The target is a DUF892 family protein from Bacteroidota, and the binder is a 65-residue minibinder.

Target sequence: MLKLNIHFSLTSTISDLNKQLQQLPPKKIAEICVRIAKHKKENKELLDYLLNESDDEDGFREKIKAETEQQFQDMNRSNLYLAKKSLRKILRMINKNCRFSGNKETEAILLIHFCKTLKASDIPYYDSQVLINMYANQQKKIATAISKLHEDLQFDYLKEMEFL

Starting binder sequence: NKKLIKALEKLAESLEKDIEELEKKIKKNPGSKSKSQKKLKPELKSRINLYKFVQKMIEKYKKKQ

In silico complex, binder last:
Amino acid sequence: MLKLNIHFSLTSTISDLNKQLQQLPPKKIAEICVRIAKHKKENKELLDYLLNESDDEDGFREKIKAETEQQFQDMNRSNLYLAKKSLRKILRMINKNCRFSGNKETEAILLIHFCKTLKASDIPYYDSQVLINMYANQQKKIATAISKLHEDLQFDYLKEMEFL
Amino acid sequence: NKKLIKALEKLAESLEKDIEELEKKIKKNPGSKSKSQKKLKPELKSRINLYKFVQKMIEKYKKKQ
């Protein structure tokens, strides 16, 4: 007697989908990619990254830094509750873009930049334990990302963290 | 790999000095509400956490030697 439903799933595995895609002509693959992009905004953003940013990672990093700085400039700072919401929004934007690239050096660079921008701001994050913990959590993420880099890069980024 | 370990040990020494200096600054003006004094506790936390992480990296790389 076969055990058929250890993991009930209505969808094929990624491996099976890859085999099916490899059997299709390029035009059909492109049509599928466009339909996936139309399904969710994040899918469109990922496709845009893969087509237009992935071969210029430095340019991508500068775009996200500029967007981070713009959102710091535009955020509501009237009280720490609203500042907290805005900072979480900025971090969600950064983390989303780090998922597109999958590049740990990009993650370290963008989170270091976030921390520096917060420190340079007039936001009194040191008056809120929630914001103190948020700041510390980014430094933990940075250190973890650095530890996954080629060892030639690790020291220089860890040294940069000393100034956070 | 030996060069990286030595560089990390030097960074750990710098962090120890930073931690000592921050602790001293905090003790000079306990309870101060100035912006510069309030920033010292998060900075101290950052240096302690980084120091611990660097020590773990040193141990990891020495174990692989």
């Amino acid at each position: 007697m076969l055990k058929l439903n250890i993991h009930f799933s209505l969808t094929s595995t990624i491996s099976d989908l890859n085999k099916q895609l490899q059997q299709l002509p390029p035009k059909k693959i492109a049509e599928i990619c466009v339909r996936i992009a139309k399904h969710k905004k994040e899918n469109k953003e990922l496709l845009d990254y893969l087509l237009n940013e992935s071969d210029d990672e430095d340019g991508f990093r500068e775009k996200i830094k500029a967007e981070t700085e713009q959102q710091f400039q535009d955020m509501n700072r009237s009280n720490l509750y609203l500042a907290k919401k805005s900072l979480r929004k900025i971090l969600r934007m950064i983390n989303k873009n780090c998922r597109f690239s999958g590049n740990k050096e990009t993650e370290a660079i963008l989170l270091i930049h976030f921390c520096k921008t917060l420190k340079a701001s007039d936001i009194p994050y040191y008056d809120s334990q929630v914001l103190i913990n948020m700041y510390a959590n980014q430094q933990k993420k940075i250190a973890t990302a650095i530890s996954k880099l080629h060892e030639d890069l690790q020291f220089d980024y860890l040294k940069e963290m000393e100034f956070l | 790999n030996k060069k990286l370990i030595k560089a990390l040990e030097k960074l750990a020494e710098s962090l120890e000095k930073d931690i000592e200096e921050l602790e001293k600054k905090i003790k000079k003006n306990p309870g101060s509400k100035s912006k510069s004094q309030k920033k010292l506790k998060p900075e101290l936390k950052s240096r302690i956490n980084l120091y611990k992480f660097v020590q773990k990296m040193i141990e990891k790389y020495k174990k692989k030697q």

Every structure and every binding outcome described here is a computed inference; none of it has been measured in a lab.

The first round makes two swaps on the binder's second helix, lysine 38 to leucine and phenylalanine 53 to tyrosine. The pair is likely a large setback. In the starting design, which is the current lead, Lys38 lies against the target's Tyr126 and forms a salt bridge with its Asp127, while Phe53 sits against Ala143 and Ser147. Leu38 keeps the tyrosine but, having no charge, can't keep the salt bridge. Tyr53 stays on Ala143, hydrogen-bonds to that residue's backbone and reaches Leu158. The lost charge pairing may matter, but the round can't separate the two swaps. The starting design stays in the lead.

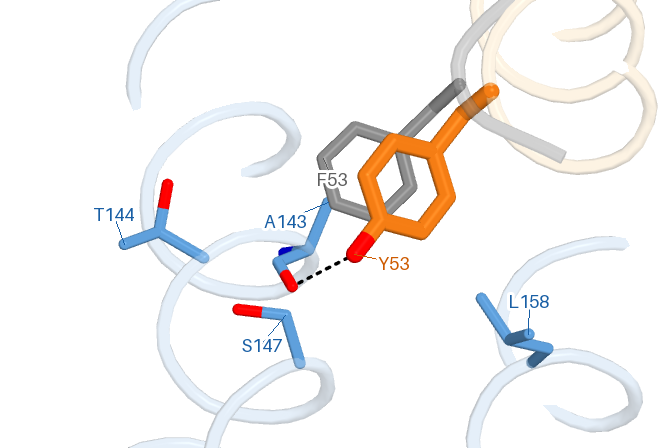
Binder residue 53 changing from phenylalanine (gray) to tyrosine (orange), with the target's Ala143, Thr144, Ser147 and Leu158 in blue. The close-ups each come from a single predicted structure, whose polar contacts are dashed; a bond that most other predictions lack is treated as absent in the text.

Round two returns to the same positions with lysine 38 to phenylalanine and phenylalanine 53 to leucine. When both are introduced, the complex with the target is predicted to be much weaker. The model doesn't settle on a reliable placement for this variant, so there are no new contacts to interpret. Phe38 is aromatic but uncharged, so it could not replace the salt bridge to Asp127, and Leu53 is smaller than the ring it replaces. Either could contribute. Neither swap is kept.

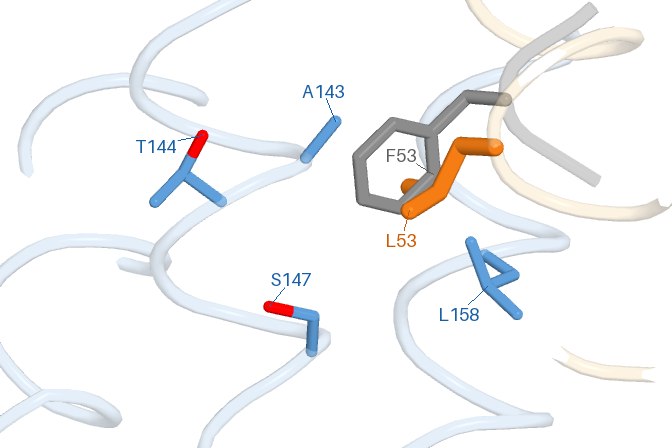
Phenylalanine 53 to leucine on the binder, shown with the target's Ala143, Thr144, Ser147 and Leu158.

Next come leucine 4 to threonine, on the first helix, and leucine 50 to asparagine, on the second. The pair vs. the current lead: weaker, by prediction. Leu4 rests against the target's Glu151, and Thr4 hardly reaches it. Leu50 sits against Met161; Asn50 instead hydrogen-bonds to Gln139 and to the backbone of Met161. New polar contacts evidently don't make up the difference, perhaps because both swaps give up greasy surface. The lead is unchanged.

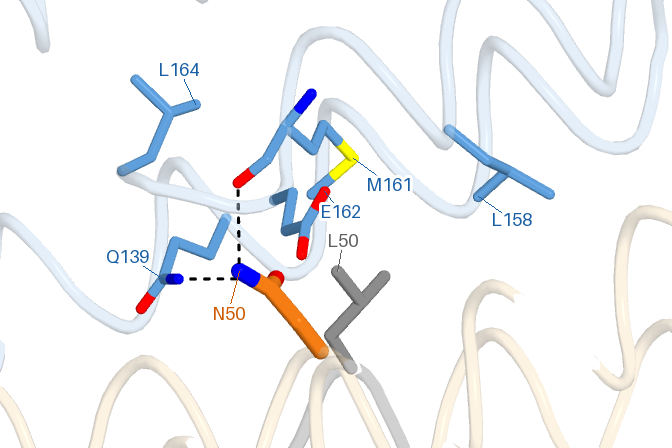
Leucine 50 to asparagine on the binder, near the target's Gln139, Leu158, Met161, Glu162 and Leu164.

The fourth round pairs leucine 11 to tyrosine with leucine 50 to histidine. With these swaps, the overall complex seems far more loosely bound in the prediction. That isn't obvious from the new side chains: Tyr11 touches Leu158 and Glu162, and His50 reaches Leu158, Met161 and Glu162, each adding a hydrogen bond to the backbone of Leu158. Elsewhere, Leu4 comes away from Glu151, and Ser14 and Leu15 both lose Glu162. Those losses may count, but the contacts alone don't explain so large a drop. The starting design still leads.

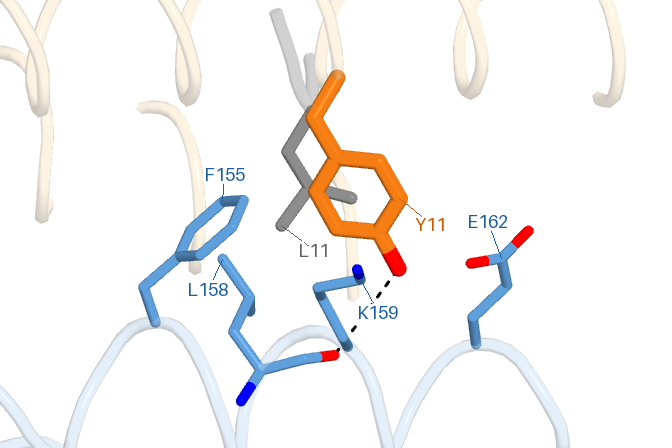
Leucine 11 to tyrosine on the binder, with the target's Phe155, Leu158, Lys159 and Glu162.

Position 11 comes up again in round five, with leucine 11 to phenylalanine alongside asparagine 49 to glutamine. Against the current lead, the pair likely wins on binding. Leu11 touched only Leu158, whereas Phe11 covers Leu158, Met161 and Glu162, and a larger nonpolar side chain plausibly suits that patch. Asn49 had no lasting contact, and Gln49 makes only faint ones with Asn133, Ala136 and Lys140. The binder also shifts, moving Leu4 from Glu151 to Ser147 and Gln154, so the credit belongs to the pair. Both swaps carry forward in the new lead.

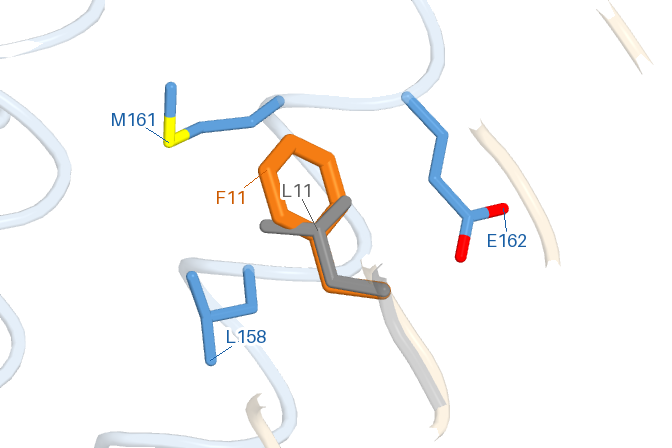
Leucine 11 to phenylalanine on the binder, beside the target's Leu158, Met161 and Glu162, with the old binder laid onto the new pose.

Leucine 4 to phenylalanine and tyrosine 61 to asparagine make up the sixth round. Together they are likely a setback. Phe4 touches the same two residues as Leu4, Ser147 and Gln154, so its extra size brings no new partner. Tyr61 had been hydrogen-bonding to Ser147 and lying against it, and Asn61 holds nothing steadily. The smaller side chain at 61 is a reasonable suspect, though Phe4 can't be cleared. The lead from round five stands.

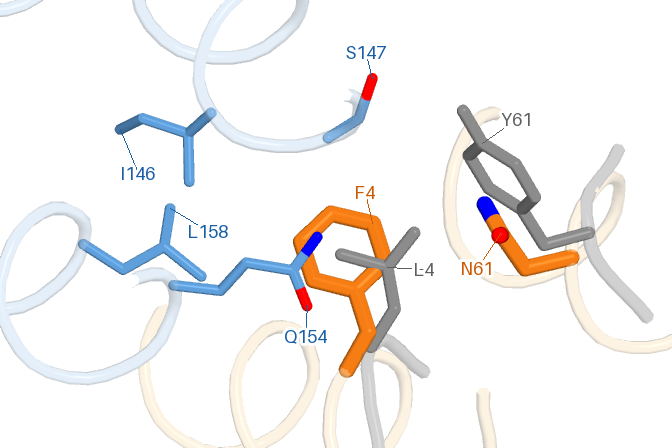
Leucine 4 to phenylalanine and tyrosine 61 to asparagine on the binder, with the target's Ile146, Ser147, Gln154 and Leu158.

Round seven tries leucine 4 to histidine and methionine 57 to glycine. When they are introduced, the complex with the target is predicted to be much weaker. Leu4 sits on Ser147 and Gln154, and Met57 sits on Ala143. No dependable pose comes out for the variant, so the new contacts are unknown. Glycine has no side chain to replace methionine's, and histidine is more polar than leucine; both changes remove nonpolar surface. The lead doesn't move.

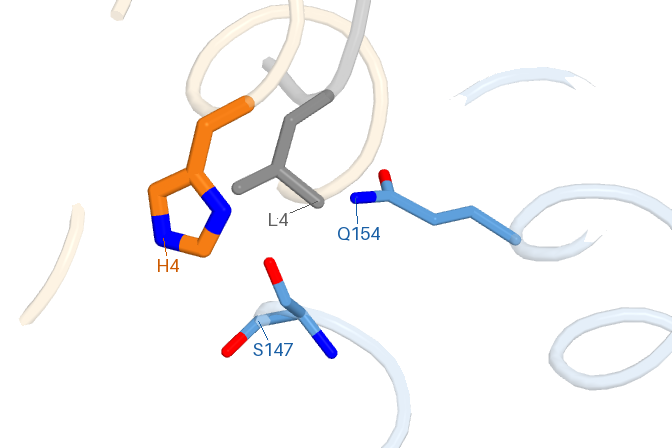
Leucine 4 to histidine on the binder, near the target's Ser147 and Gln154.

Now leucine 8 to glutamate, on the first helix, joins lysine 39 to phenylalanine, on the second. The two swaps vs. the current lead: far weaker, the model predicts. Leu8 lies against the target's Leu158, and Lys39 lies along Tyr126. The variant's placement is again too uncertain to read. Putting a negative charge where leucine met leucine is a likely problem, but the swap at 39 came with it and could share the blame. Both are dropped.

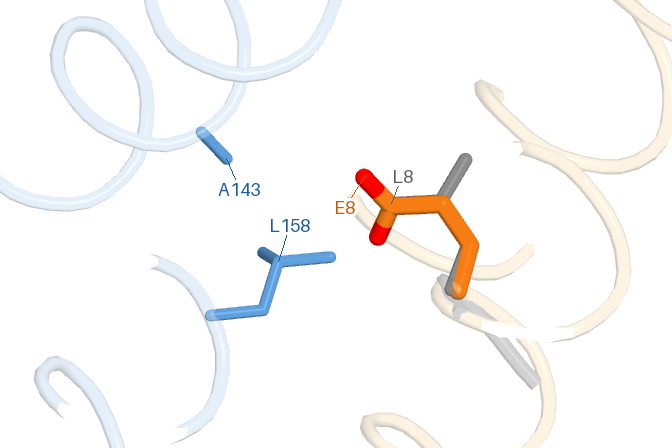
Leucine 8 to glutamate on the binder, with the target's Ala143 and Leu158, the variant laid onto the earlier design's pose.

Serine 14 to arginine and methionine 57 to threonine follow. With them, the overall complex seems much more loosely bound, as modelled. Ser14 touches Glu162, and Met57 touches Ala143. Arginine's positive charge might have been expected to suit a glutamate, yet the variant has no trustworthy pose to show whether they meet. Threonine is shorter and more polar than methionine, which may cost contact at Ala143. The lead holds.

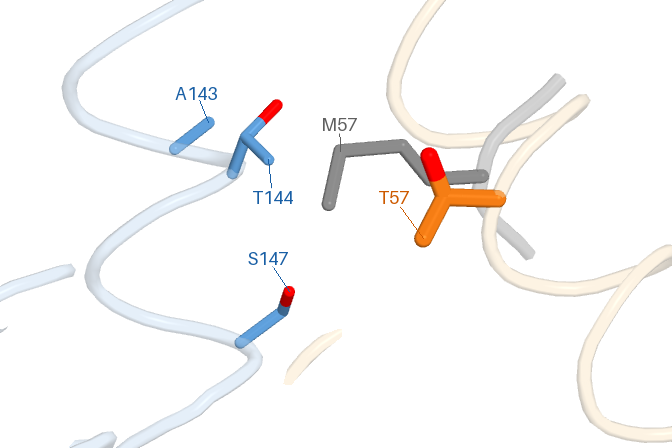
Methionine 57 to threonine on the binder, with the target's Ala143, Thr144 and Ser147.

The tenth round combines lysine 38 to arginine with phenylalanine 53 to methionine. Against the current lead, the pair likely loses on binding by a wide margin. Arg38 keeps the positive charge and the salt bridge with Asp127, and adds contact with Tyr126, so lost charge isn't the explanation here. Phe53 had been resting on Lys140; Met53 moves to Ala143 and Met161. The binder shifts, and Lys3 and Leu4 lose Glu151, Ser147 and Gln154, which may be part of the cost. The round-five design remains in front.

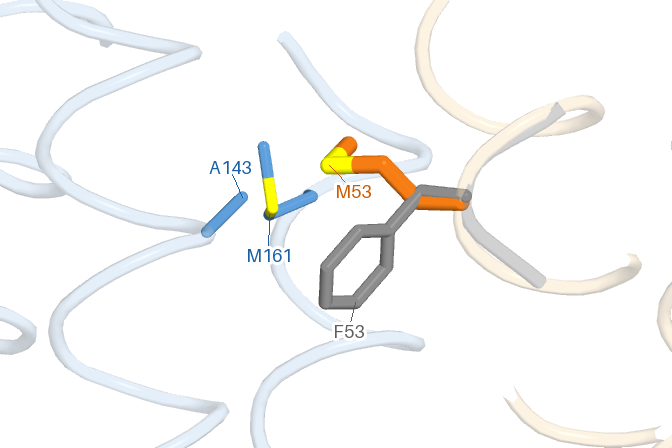
Phenylalanine 53 to methionine on the binder, with the target's Ala143 and Met161, the old binder laid onto the new pose.

Round eleven swaps phenylalanine 11 to arginine and phenylalanine 53 to leucine. The combination is likely a severe setback. Arg11 forms a salt bridge with Glu162 but gives up Leu158 and Met161, where a charged side chain is a poorer match than an aromatic ring. Leu53 gathers more neighbors than before: Ala143, Ile146, Ser147 and Leu158. The pose shifts too, and Lys3 and Leu4 again lose their partners. Neither swap is carried forward.

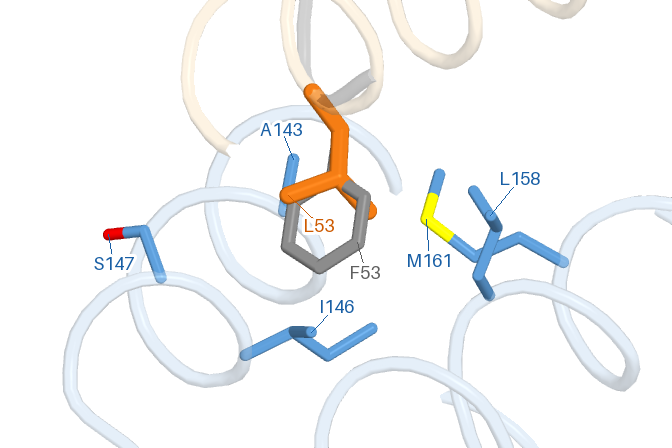
Phenylalanine 53 to leucine on the binder, with the target's Ala143, Ile146, Ser147, Leu158 and Met161, the old binder laid onto the new pose.

Then come leucine 50 to valine and phenylalanine 53 to aspartate, both on the second helix. When they are introduced, the complex with the target is again much weaker, by prediction. In the lead, Leu50 touches Gln139 and Lys140, and Phe53 also lies on Lys140. The model can't place this variant dependably. Aspartate could in principle pair with a lysine, but it gives up the whole aromatic ring, and valine is smaller than leucine. The lead stays put.

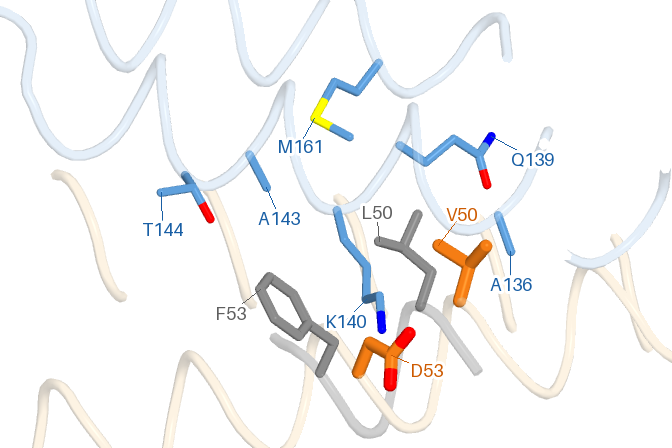
Leucine 50 to valine and phenylalanine 53 to aspartate on the binder, with the target's Ala136, Gln139, Lys140, Ala143, Thr144 and Met161.

Round thirteen takes proline 42 to glycine and lysine 45 to glutamine. The pair vs. the current lead: stronger, as predicted. Pro42 sat against Tyr126 and Ile132, and Gly42 only grazes them. Gln45 keeps the hydrogen bond Lys45 made to Gln129 and adds contact with Ile132. Nearby, Gln49 now hydrogen-bonds to Asn133 and rests on Ala136. An uncharged polar side chain may suit this stretch better than lysine, but the swaps weren't tested apart. Both join the lead.

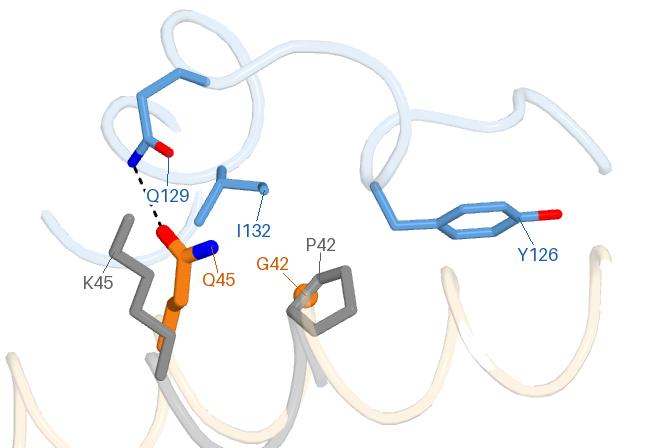
Proline 42 to glycine and lysine 45 to glutamine on the binder, with the target's Tyr126, Gln129 and Ile132.

Serine 14 to valine and lysine 39 to arginine are next. With these two, the overall complex seems just as tightly bound in the model. Val14 still touches Glu162, and Arg39 still lies along Tyr126, with its positive charge intact. Leu50 trades Lys140 for Met161. With the main contacts preserved, a tie is unsurprising, and the lead stays as it was.

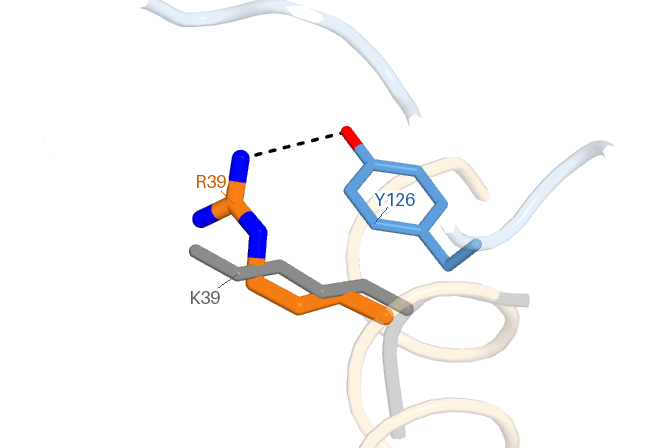
Lysine 39 to arginine on the binder, beside the target's Tyr126.

Another round changes glutamate 43 to alanine and arginine 47 to tryptophan. Against the current lead, the pair likely loses on binding, and heavily. Glu43 made only slight contact with Lys119 and Tyr125, and Ala43 sits against Asn133. Arg47 hydrogen-bonds to Gln139; Trp47 gives that up and rests on Ala136. The binder adopts a different pose, which the bulky tryptophan may have prompted. Both swaps are set aside.

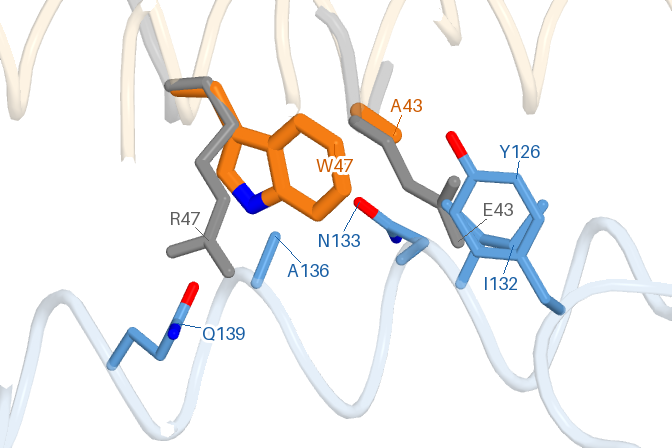
Arginine 47 to tryptophan and glutamate 43 to alanine on the binder, with the target's Tyr126, Ile132, Asn133, Ala136 and Gln139, the old binder laid onto the new pose.

Round sixteen makes lysine 33 to asparagine, in the loop between the helices, and repeats lysine 39 to arginine. The pair is likely a wash. Residue 33 has no steady contact with the target before or after, and Arg39 stays on Tyr126 just as Lys39 did. Arg47 ends up near Lys119, a like charge, with no visible penalty overall. The lead is kept.

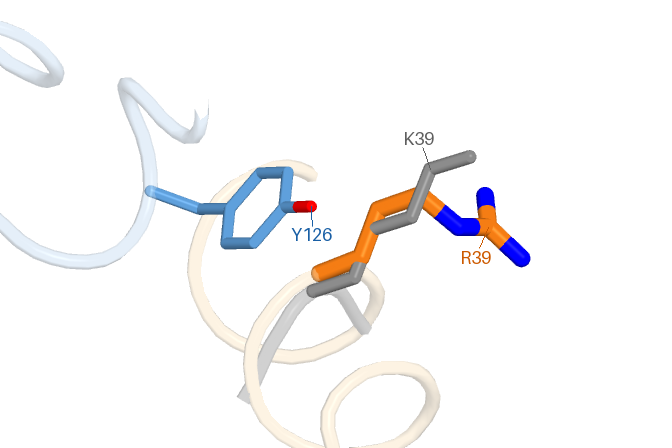
Lysine 39 to arginine on the binder, with the target's Tyr126.

The overall best is therefore the design from round thirteen, which carries phenylalanine 11, glycine 42, glutamine 45 and glutamine 49. It is predicted to bind far better than the starting design.

Final binder sequence: NKKLIKALEKFAESLEKDIEELEKKIKKNPGSKSKSQKKLKGELQSRIQLYKFVQKMIEKYKKKQ

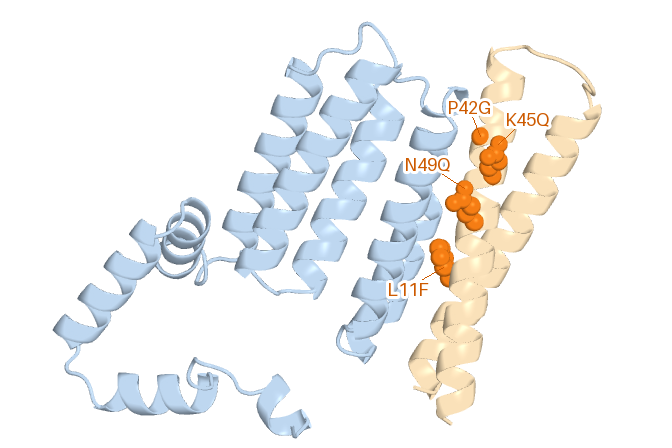
The whole final complex, with the target in pale blue, the binder in pale orange and the side chains that differ from the start as orange spheres.

What the predictions favor for this target is a two-helix binder with a mostly nonpolar first helix. Leu4 meets Ser147 and Gln154, Leu8 meets Leu158, and Phe11 covers Leu158, Met161 and Glu162. Position 11 seems to want a large nonpolar side chain: phenylalanine came with a gain, while tyrosine and arginine came with heavy losses, each alongside another swap. At position 4, threonine, phenylalanine and histidine all appeared in weaker pairs, so leucine is the safest choice.

On the second helix, the predictions favor keeping Leu50, Phe53 and Met57. Every pair that altered one of them did worse, even when the replacement was also nonpolar, though no swap there was tested alone. Tyr61, with its hydrogen bond to Ser147, also looks worth keeping. Toward the start of this helix the preference turns polar: Gln45 and Gln49 reach Gln129 and Asn133, and Arg47 reaches Gln139. Position 39 accepts lysine or arginine against Tyr126, and position 14 tolerates serine or valine.

The things to avoid are a negative charge at position 8 or 53, a bulky aromatic at 47, and trimming the nonpolar side chains at 50 and 57. Lysine 38 is best left alone, but with less certainty, because it only ever changed together with Phe53. New contacts are also a poor guide by themselves: several variants gained them and were still predicted to bind worse.